# Residue replacements in a minibinder against a Streptomycetaceae alpha/beta fold hydrolase

The target is an alpha/beta fold hydrolase from Streptomycetaceae, possibly one domain of a larger protein. The site is a mostly helical surface, with some loop residues, that mixes nonpolar and charged side chains.

Target sequence: MGAQQPKWDQAGQMPSAVDTVTAWRAPQRRPVVVAVHGMEDSWQSWETLTGLLGAEHQVYALDLPWRAGNDYRWRQYGSPAHWLHQGLQAIPEPVDVLLGHSFGANAVLQYLAQCGPAGPAARTAVLAAPFYRPSTLVCDWSLYHQSFAGFRSVMTEGMRTRLGPRAAAMEADLLASMADKLIERIGPMGFLALYDQFVATTELNLSQVPIPALVLAGEHDQGLAGDRAQALAEAMPMADVQLSPEFGHFFHVDHARESYERITAFLRAHLVDADARSHDTATRELLHEPSAATRHTADPTEPLMTTQPQNGHTA

Starting minibinder, 69 residues: MELKLSAEERKKLTNKLTYPAIYMDEESFKEALAYFKKKAEEDDGKDEKIKIALEAYEVAFEIREKMKK

Modelled complex:
């Protein structure tokens, strides 16, 4: 178990997980949701939505290398899917749901498409505002410039979302100037991180993704605008693509209630049915094969929870 | 005494070098990338600015290569 710390990583740059639920848990195991933030964002961006989800789910938010203020050197040591996989090692129980936003949604998508024979370490996925390049979008300078313009637009919207009501009180020129300074600080390395993930989506073998996935996006969000959403749905049979004319890119923040309602409706359709089939399978095994298998079919998520009800760690 | 660049100074220098490298003509780019690769090898990692310049050109290379597909 050798150390794998990259030279640029000064402790604390590695992925970590934050248990975002501190409320009393029911005696029954609750489904585990792992939230994956977008580029130049943070695990805290999930606060409102995870507060809603926490009533019926155990929620963790990963803190990943593409967080706000990063220098993008994590790219030298692994793909977004690699770093997501590393972050999942910090989760102390089996994962039921991977919930990603924007760049984080695409990290999940890449992870799901690149799982080995063991399959993904999750039973469902929710992809909020992902981006997809159908093969008909040729990777040329025109696409590069369009993509950079979209990048600027998304960073501006993110700035507005983070400022909340204060954004309404600011002059448009000031807000644009703040967004331009952010884009300047992110630089070409940050844009390359995004563009590389976008360009690579065409090559992902999405037909091999073996779990149900909900895709939520704004109808006019550039990541899935035009024929991109339909192309994604055709490439990924397990995806349920839902577009809303009311959603911007950051709807998980500014439309958190509706996001919650769509997510939980999806999860009820796919997690409850799997649990019912799981119990039925376990019952059949007990009736036909009296073996050691019966000793661990009750709850595959029962790790040795010796300290914390959420993750087994103390802060 | 030689002062190391701060993280912010490194990021600004990297960005300043990368944008021109993305848009320069192919021949000039190839020459510059080869030059900085050679300088980094000769320097054995001692000059932080040479290391940053190489990094900038490697980022630009990745972007430019995507336009050839």
């Amino acid at each position: 178990m050798g150390a794998q710390q990259p030279k640029w990583d000064q402790a604390g740059q590695m992925p970590s997980a934050v248990d975002t639920v501190t409320a009393w848990r029911a005696p029954q195991r609750r489904p585990v949701v792992v939230a994956v933030h977008g580029m130049e964002d943070s695990w805290q961006s999930w606060e409102t939505l995870t507060g809603l989800l926490g009533a019926e789910h155990q929620v963790y938010a990963l803190d990943l290398p593409w967080r706000a203020g990063n220098d993008y050197r994590w790219r030298q040591y692994g793909s977004p899917a690699h770093w997501l996989h590393q972050g999942l090692q910090a989760i102390p129980e089996p994962v039921d749901v991977l919930l990603g936003h924007s760049f984080g949604a695409n990290a999940v998508l890449q992870y799901l498409a690149q799982c080995g024979p063991a399959g993904p370490a999750a039973r469902t996925a929710v992809l909020a505002a992902p981006f997809y390049r159908p093969s008909t979008l040729v990777c040329d300078w025109s696409l590069y410039h369009q993509s950079f313009a979209g990048f600027r637009s998304v960073m501006t919207e993110g700035m507005r979302t983070r400022l909340g009501p204060r954004a309404a009180a600011m002059e448009a020129d000031l807000l644009a100037s703040m967004a331009d300074k952010l884009i300047e600080r992110i630089g070409p390395m940050g844009f390359l991180a995004l563009y590389d993930q976008f360009v690579a989506t065409t090559e992902l073998n999405l037909s091999q993704v073996p779990i149900p996935a909900l895709v939520l996006a704004g109808e006019h969000d550039q990541g899935l605008a035009g024929d991109r959403a339909q192309a994604l749905a055709e490439a990924m049979p397990m995806a349920d693509v839902q577009l809303s004319p009311e959603f911007g890119h950051f709807f998980h923040v500014d439309h958190a209630r509706e996001s919650y309602e769509r997510i939980t409706a999806f999860l009820r359709a796919h997690l409850v049915d799997a649990d019912a089939r799981s119990h039925d399978t376990a019952t059949r095994e007990l009736l036909h094969e009296p073996s050691a298998a019966t000793r661990h079919t009750a709850d595959p998520t029962e790790p040795l929870m010796t300290t914390q009800p959420q993750n087994g760690h103390t802060a | 005494m030689e002062l190391k660049l701060s993280a912010e100074e490194r990021k600004k220098l990297t960005n300043k070098l990368t944008y021109p490298a993305i848009y320069m003509d192919e021949e000039s780019f190839k020459e510059a990338l080869a030059y900085f690769k050679k300088k980094a090898e000769e320097d054995d990692g001692k000059d932080e600015k040479i290391k940053i310049a190489l990094e900038a050109y490697e980022v630009a290379f990745e972007i430019r290569e995507k336009m050839k597909k």

All structures and binding outcomes here come from prediction, and none has been measured. Each mutant is made from the best design so far, called the reference, and compared with it. The first reference is the starting design, which cannot be placed on the target with confidence.

## Mutant 1: E55L

Leucine replaces a glutamate in binder helix 3 whose contacts are unknown. Predicted affinity is lower than for the reference. The pose remains uncertain, so no contact explains the drop.

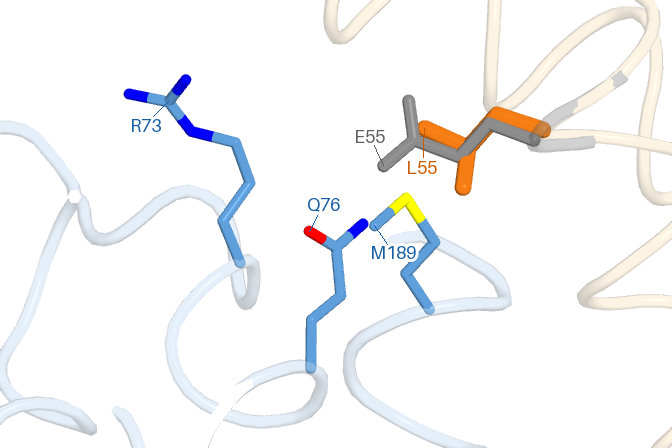
E55L near target R73, Q76 and M189, with the old side chain gray, the new one orange and target residues blue. In every panel, a dashed line is a polar contact in that particular model; the text counts only contacts that most of the models share.

## Mutant 2: E8I

Binder E8, in helix 1 and without a known partner, becomes a branched, nonpolar isoleucine. The replacement has essentially no predicted effect on binding. The binder still lacks a reliable placement, and the reference stands.

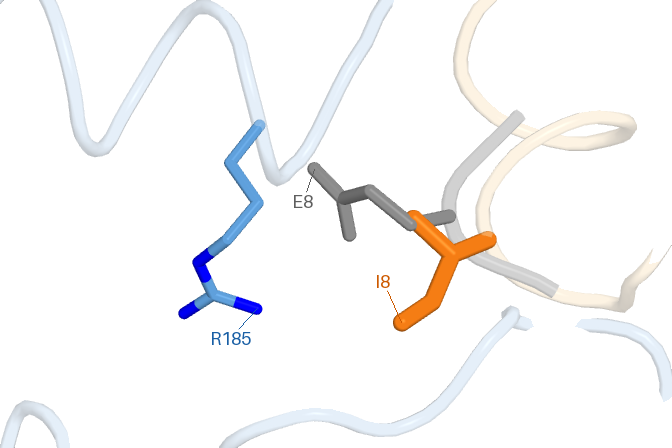
E8I beside target R185.

## Mutant 3: N15Q

Binder N15, also in helix 1 with undefined contacts, keeps its amide but grows by a methylene. This mutant is predicted to bind less tightly than the reference. Without a dependable pose, the cause is open.

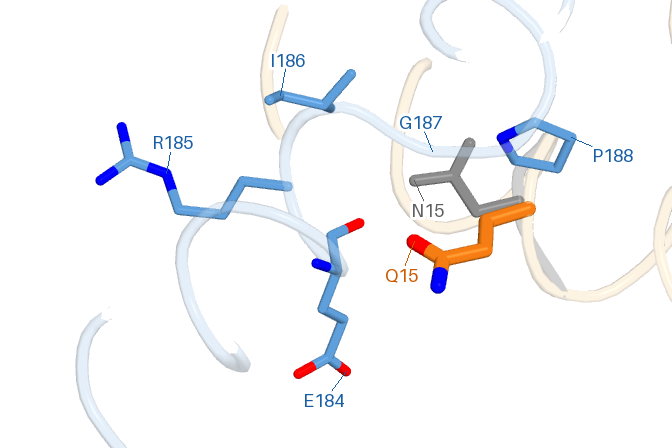
N15Q beside target residues E184 through P188.

## Mutant 4: Y23F

This replacement removes the hydroxyl from binder Y23 in helix 1, whose partners are unresolved. Computed affinity falls relative to the reference. The complex is too uncertain to say why.

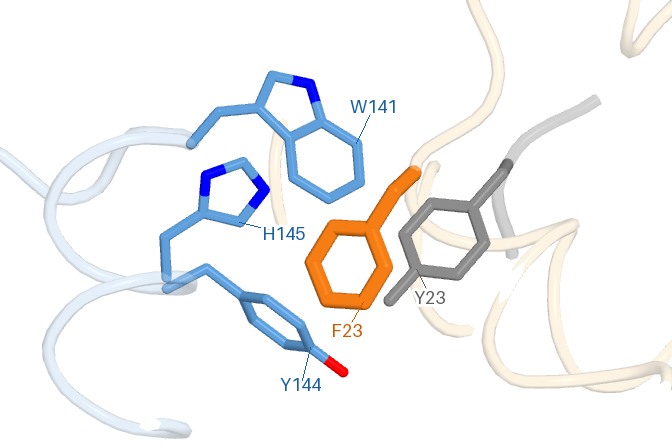
Y23F with target W141, Y144 and H145.

## Mutant 5: E8M

Binder E8, still without assigned contacts, now becomes a flexible methionine. Predicted affinity is neither gained nor lost, and no clear pose emerges. Neither nonpolar replacement matters much here, so the glutamate stays.

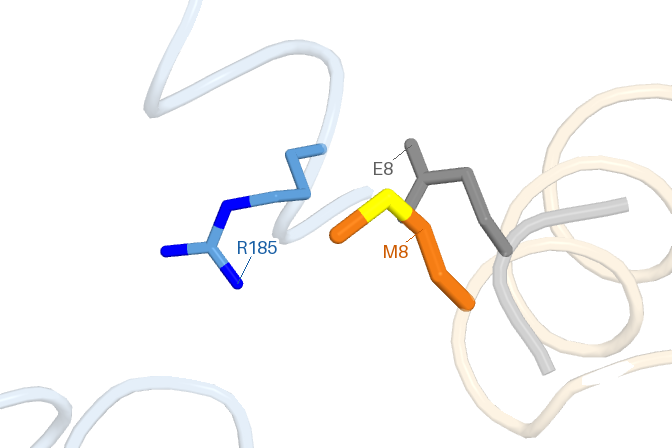
E8M beside target R185.

## Mutant 6: E55R

Arginine reverses the charge of binder E55, whose surroundings remain unsettled. The predicted effect on binding is unfavorable. There are no trustworthy new contacts, but since leucine also does worse, the acidic group may be useful.

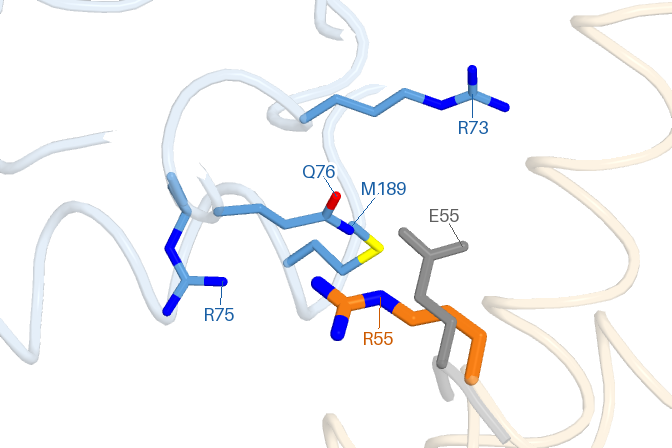
E55R with target R73, R75, Q76 and M189.

## Mutant 7: I63G

Binder I63, in helix 3 and without established contacts, loses its side chain. Modelled affinity is lower than for the reference. The placement stays uncertain, though glycine's poor helix propensity and lack of packing surface are plausible causes.

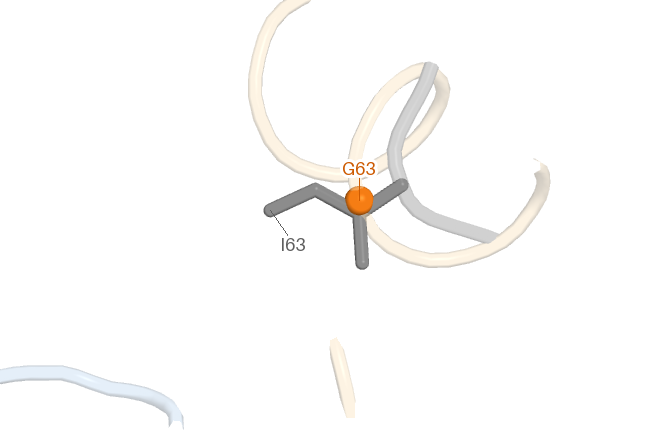
I63G, with the old binder laid onto the new pose and no target residue close enough to draw.

## Mutant 8: Y19E

A smaller, charged glutamate replaces binder Y19 in helix 1, which has no defined partner. This mutant is expected to bind more tightly and becomes the reference.

A pose can now be read, in which E19 only grazes target P188. So faint a contact hardly explains the gain, and removing the bulky ring may matter more than adding the acid.

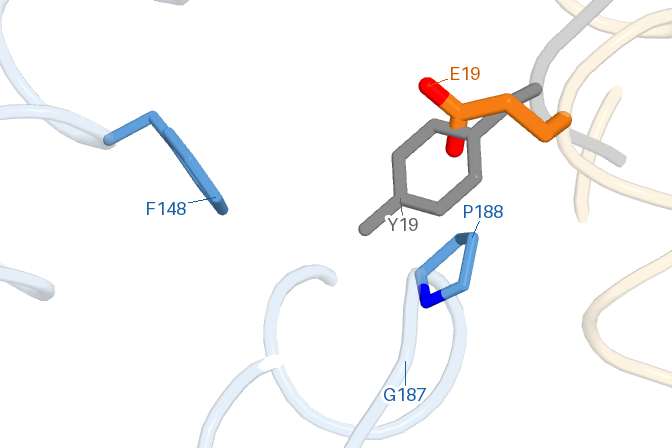
Y19E with target F148, G187 and P188.

## Mutant 9: K11N

Asparagine replaces binder K11 in helix 1. The lysine hydrogen-bonds to the backbone of target N70 and packs against D71, Y72 and I186, with its positive charge near that of target R185. Predicted affinity rises sharply, and K11N is carried forward.

N11 rests against target D71, and the wider interface shifts. Binder T14 meets target M189, and binder N15 gains hydrogen bonds to the backbone of target I186 and M189. Binder R10, K51 and E55 leave target W8. The shorter, neutral side chain probably relieves charge repulsion and lets helix 1 settle differently.

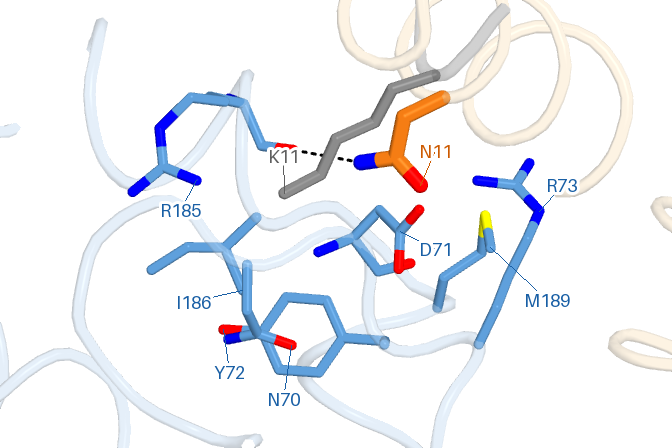
K11N with target N70, D71, Y72, R185 and I186 among its neighbors.

## Mutant 10: Y23F

The hydroxyl is removed again, now in a reference where binder Y23 lies against target W141 and H145. The prediction for binding is strongly unfavorable.

F23 touches the same residues, so the contacts do not explain the loss. Phenylalanine does worse in both backgrounds, which suggests that the hydroxyl contributes something the ring alone cannot.

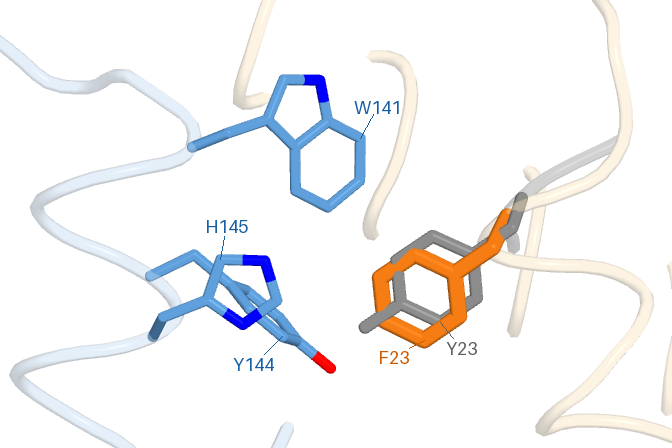
Y23F alongside target W141, Y144 and H145.

## Mutant 11: T18W

Binder T18, which sits in helix 1 against target P188, becomes tryptophan. The mutant is predicted to bind far less tightly than the reference. It no longer has a reliable pose, probably because the large indole cannot fit where the helix approaches the proline.

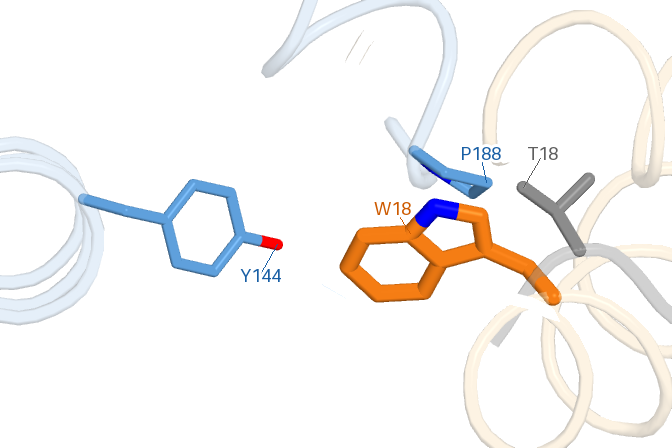
T18W with target Y144 and P188.

## Mutant 12: R10Y

Tyrosine replaces binder R10, a helix 1 residue that just brushes target R73. Computed affinity falls relative to the reference.

Y10 packs against target D71, R73 and M189, binder A7 reaches target D71, and binder N11 bonds to the backbone of target N70. However, binder N15 trades its hydrogen bonds to the target backbone at I186 and M189 for bonding at E184, and stops packing against M189. That disturbance may outweigh the added contacts.

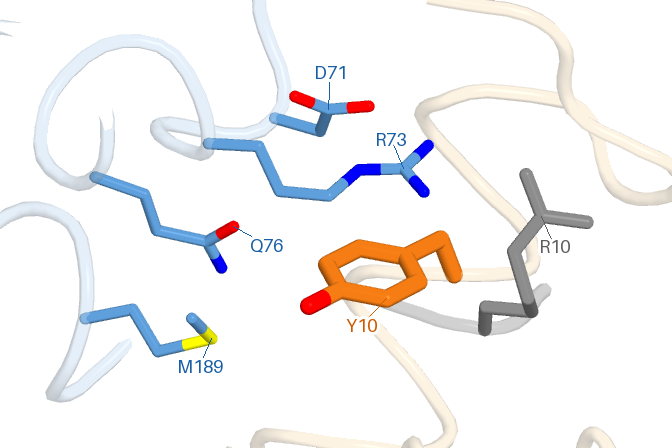
R10Y with target D71, R73, Q76 and M189.

## Mutant 13: E19L

Binder E19, in marginal contact with target P188, becomes leucine. Predicted affinity is neither gained nor lost, so the reference keeps E19.

Binder L19 and I22 now pack against target P188, binder Y23 hydrogen-bonds to target H145, and binder E55 meets target M189. Meanwhile, binder T14 leaves M189, and binder N15 loses its bonds to the target backbone at I186 and M189. These changes may cancel. The tie also fits the idea that position 19 benefits mainly from losing tyrosine.

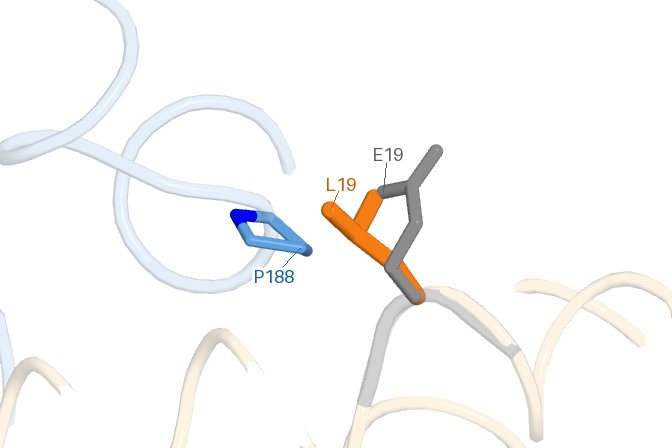
E19L beside target P188, with the old binder laid onto the new pose.

## Mutant 14: T18A

Binder T18, resting on target P188, is trimmed to alanine. The predicted effect on binding is favorable, and this mutant becomes the reference.

A18 keeps the proline contact, and binder I22 and V59 join it there. Taken with the tryptophan result, this suggests that a small side chain lets both helices close around P188. Alanine's high helix propensity may also help.

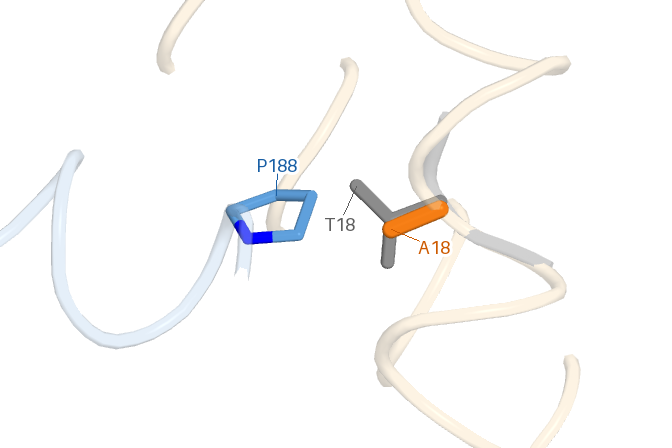
T18A beside target P188.

## Mutant 15: N15S

Serine replaces binder N15, which hydrogen-bonds to the target backbone at R185, I186 and M189 and packs against G187, P188 and M189. Predicted affinity is much lower than for the reference.

S15 retains only the P188 contact, while binder E55 gains packing against target M189. Serine is probably too short to reproduce the amide's bonds. The longer glutamine also did worse, although without a clear pose, so asparagine's reach seems to suit this spot.

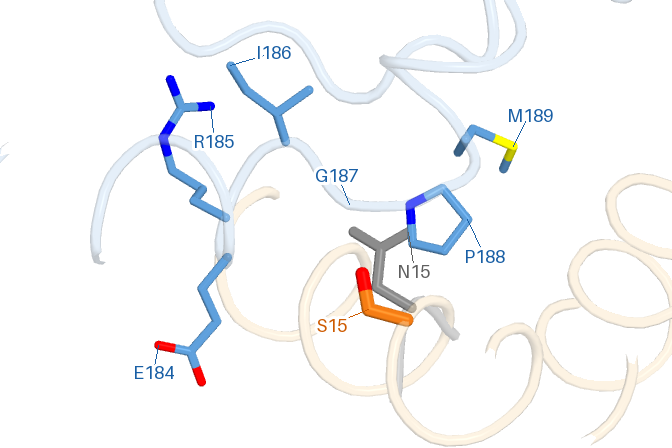
N15S beside target residues E184 through M189.

## Mutant 16: K66L

Leucine replaces binder K66 in helix 3, which packs against target Y195 and D196 and forms a salt bridge with D196. The prediction for binding is favorable, and the replacement is kept.

L66 gives up the salt bridge, keeps both packing contacts and adds target V199. Binder E19 settles onto target P188, while binder V59 leaves target L192. An exposed salt bridge is often worth little in water, so the extra nonpolar packing plausibly more than repays it.

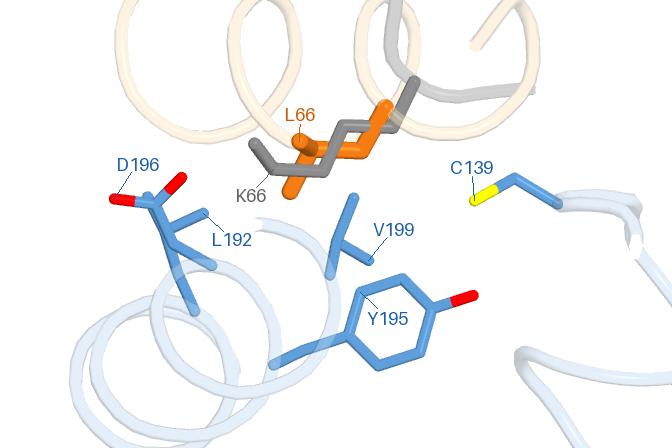
K66L with target C139, L192, Y195, D196 and V199.

## K11N, T18A, Y19E and K66L together

The best design carries these four replacements. It has a confidently modelled interface and is predicted to bind far better than the start.

Final sequence: MELKLSAEERNKLTNKLAEPAIYMDEESFKEALAYFKKKAEEDDGKDEKIKIALEAYEVAFEIRELMKK

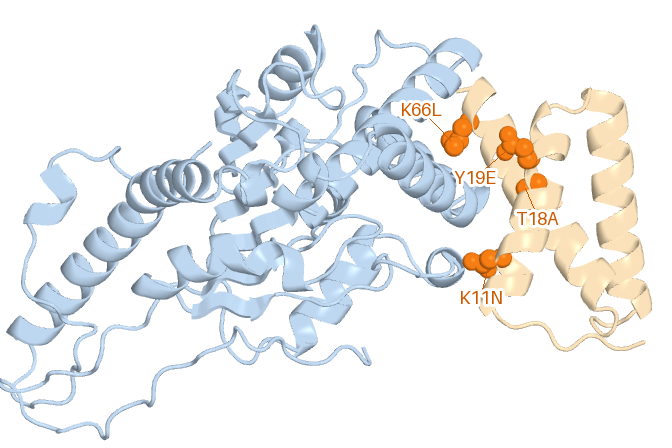
The whole final complex, with the target pale blue, the binder pale orange and side chains that differ from the start as orange spheres.

## What this target wants from a binder

On binder helix 1, the predictions favor a close fit around target P188, with asparagine at 15 to bond to the nearby backbone and a small alanine at 18. They prefer tyrosine to phenylalanine at 23, against target W141 and H145. At 11 they favor neutral asparagine, which in the final model touches target D71 and hydrogen-bonds to R73. Position 19 accepts glutamate or leucine.

On helix 3, they favor leucine at 66, against target Y195 and V199. They also support keeping nonpolar I63, which ends up against target Y144 and L192, and acidic E55, which forms a salt bridge with target R73 and a hydrogen bond with Q76. Those two positions were varied only before a pose emerged, so their preferences are less certain.

The predictions argue against large aromatics at binder positions 18 and 19, lysine at 11, glycine at 63, and a longer or shorter side chain at 15. Added packing that pulls N15 from its backbone partners, as with R10Y and E19L, brings no predicted gain.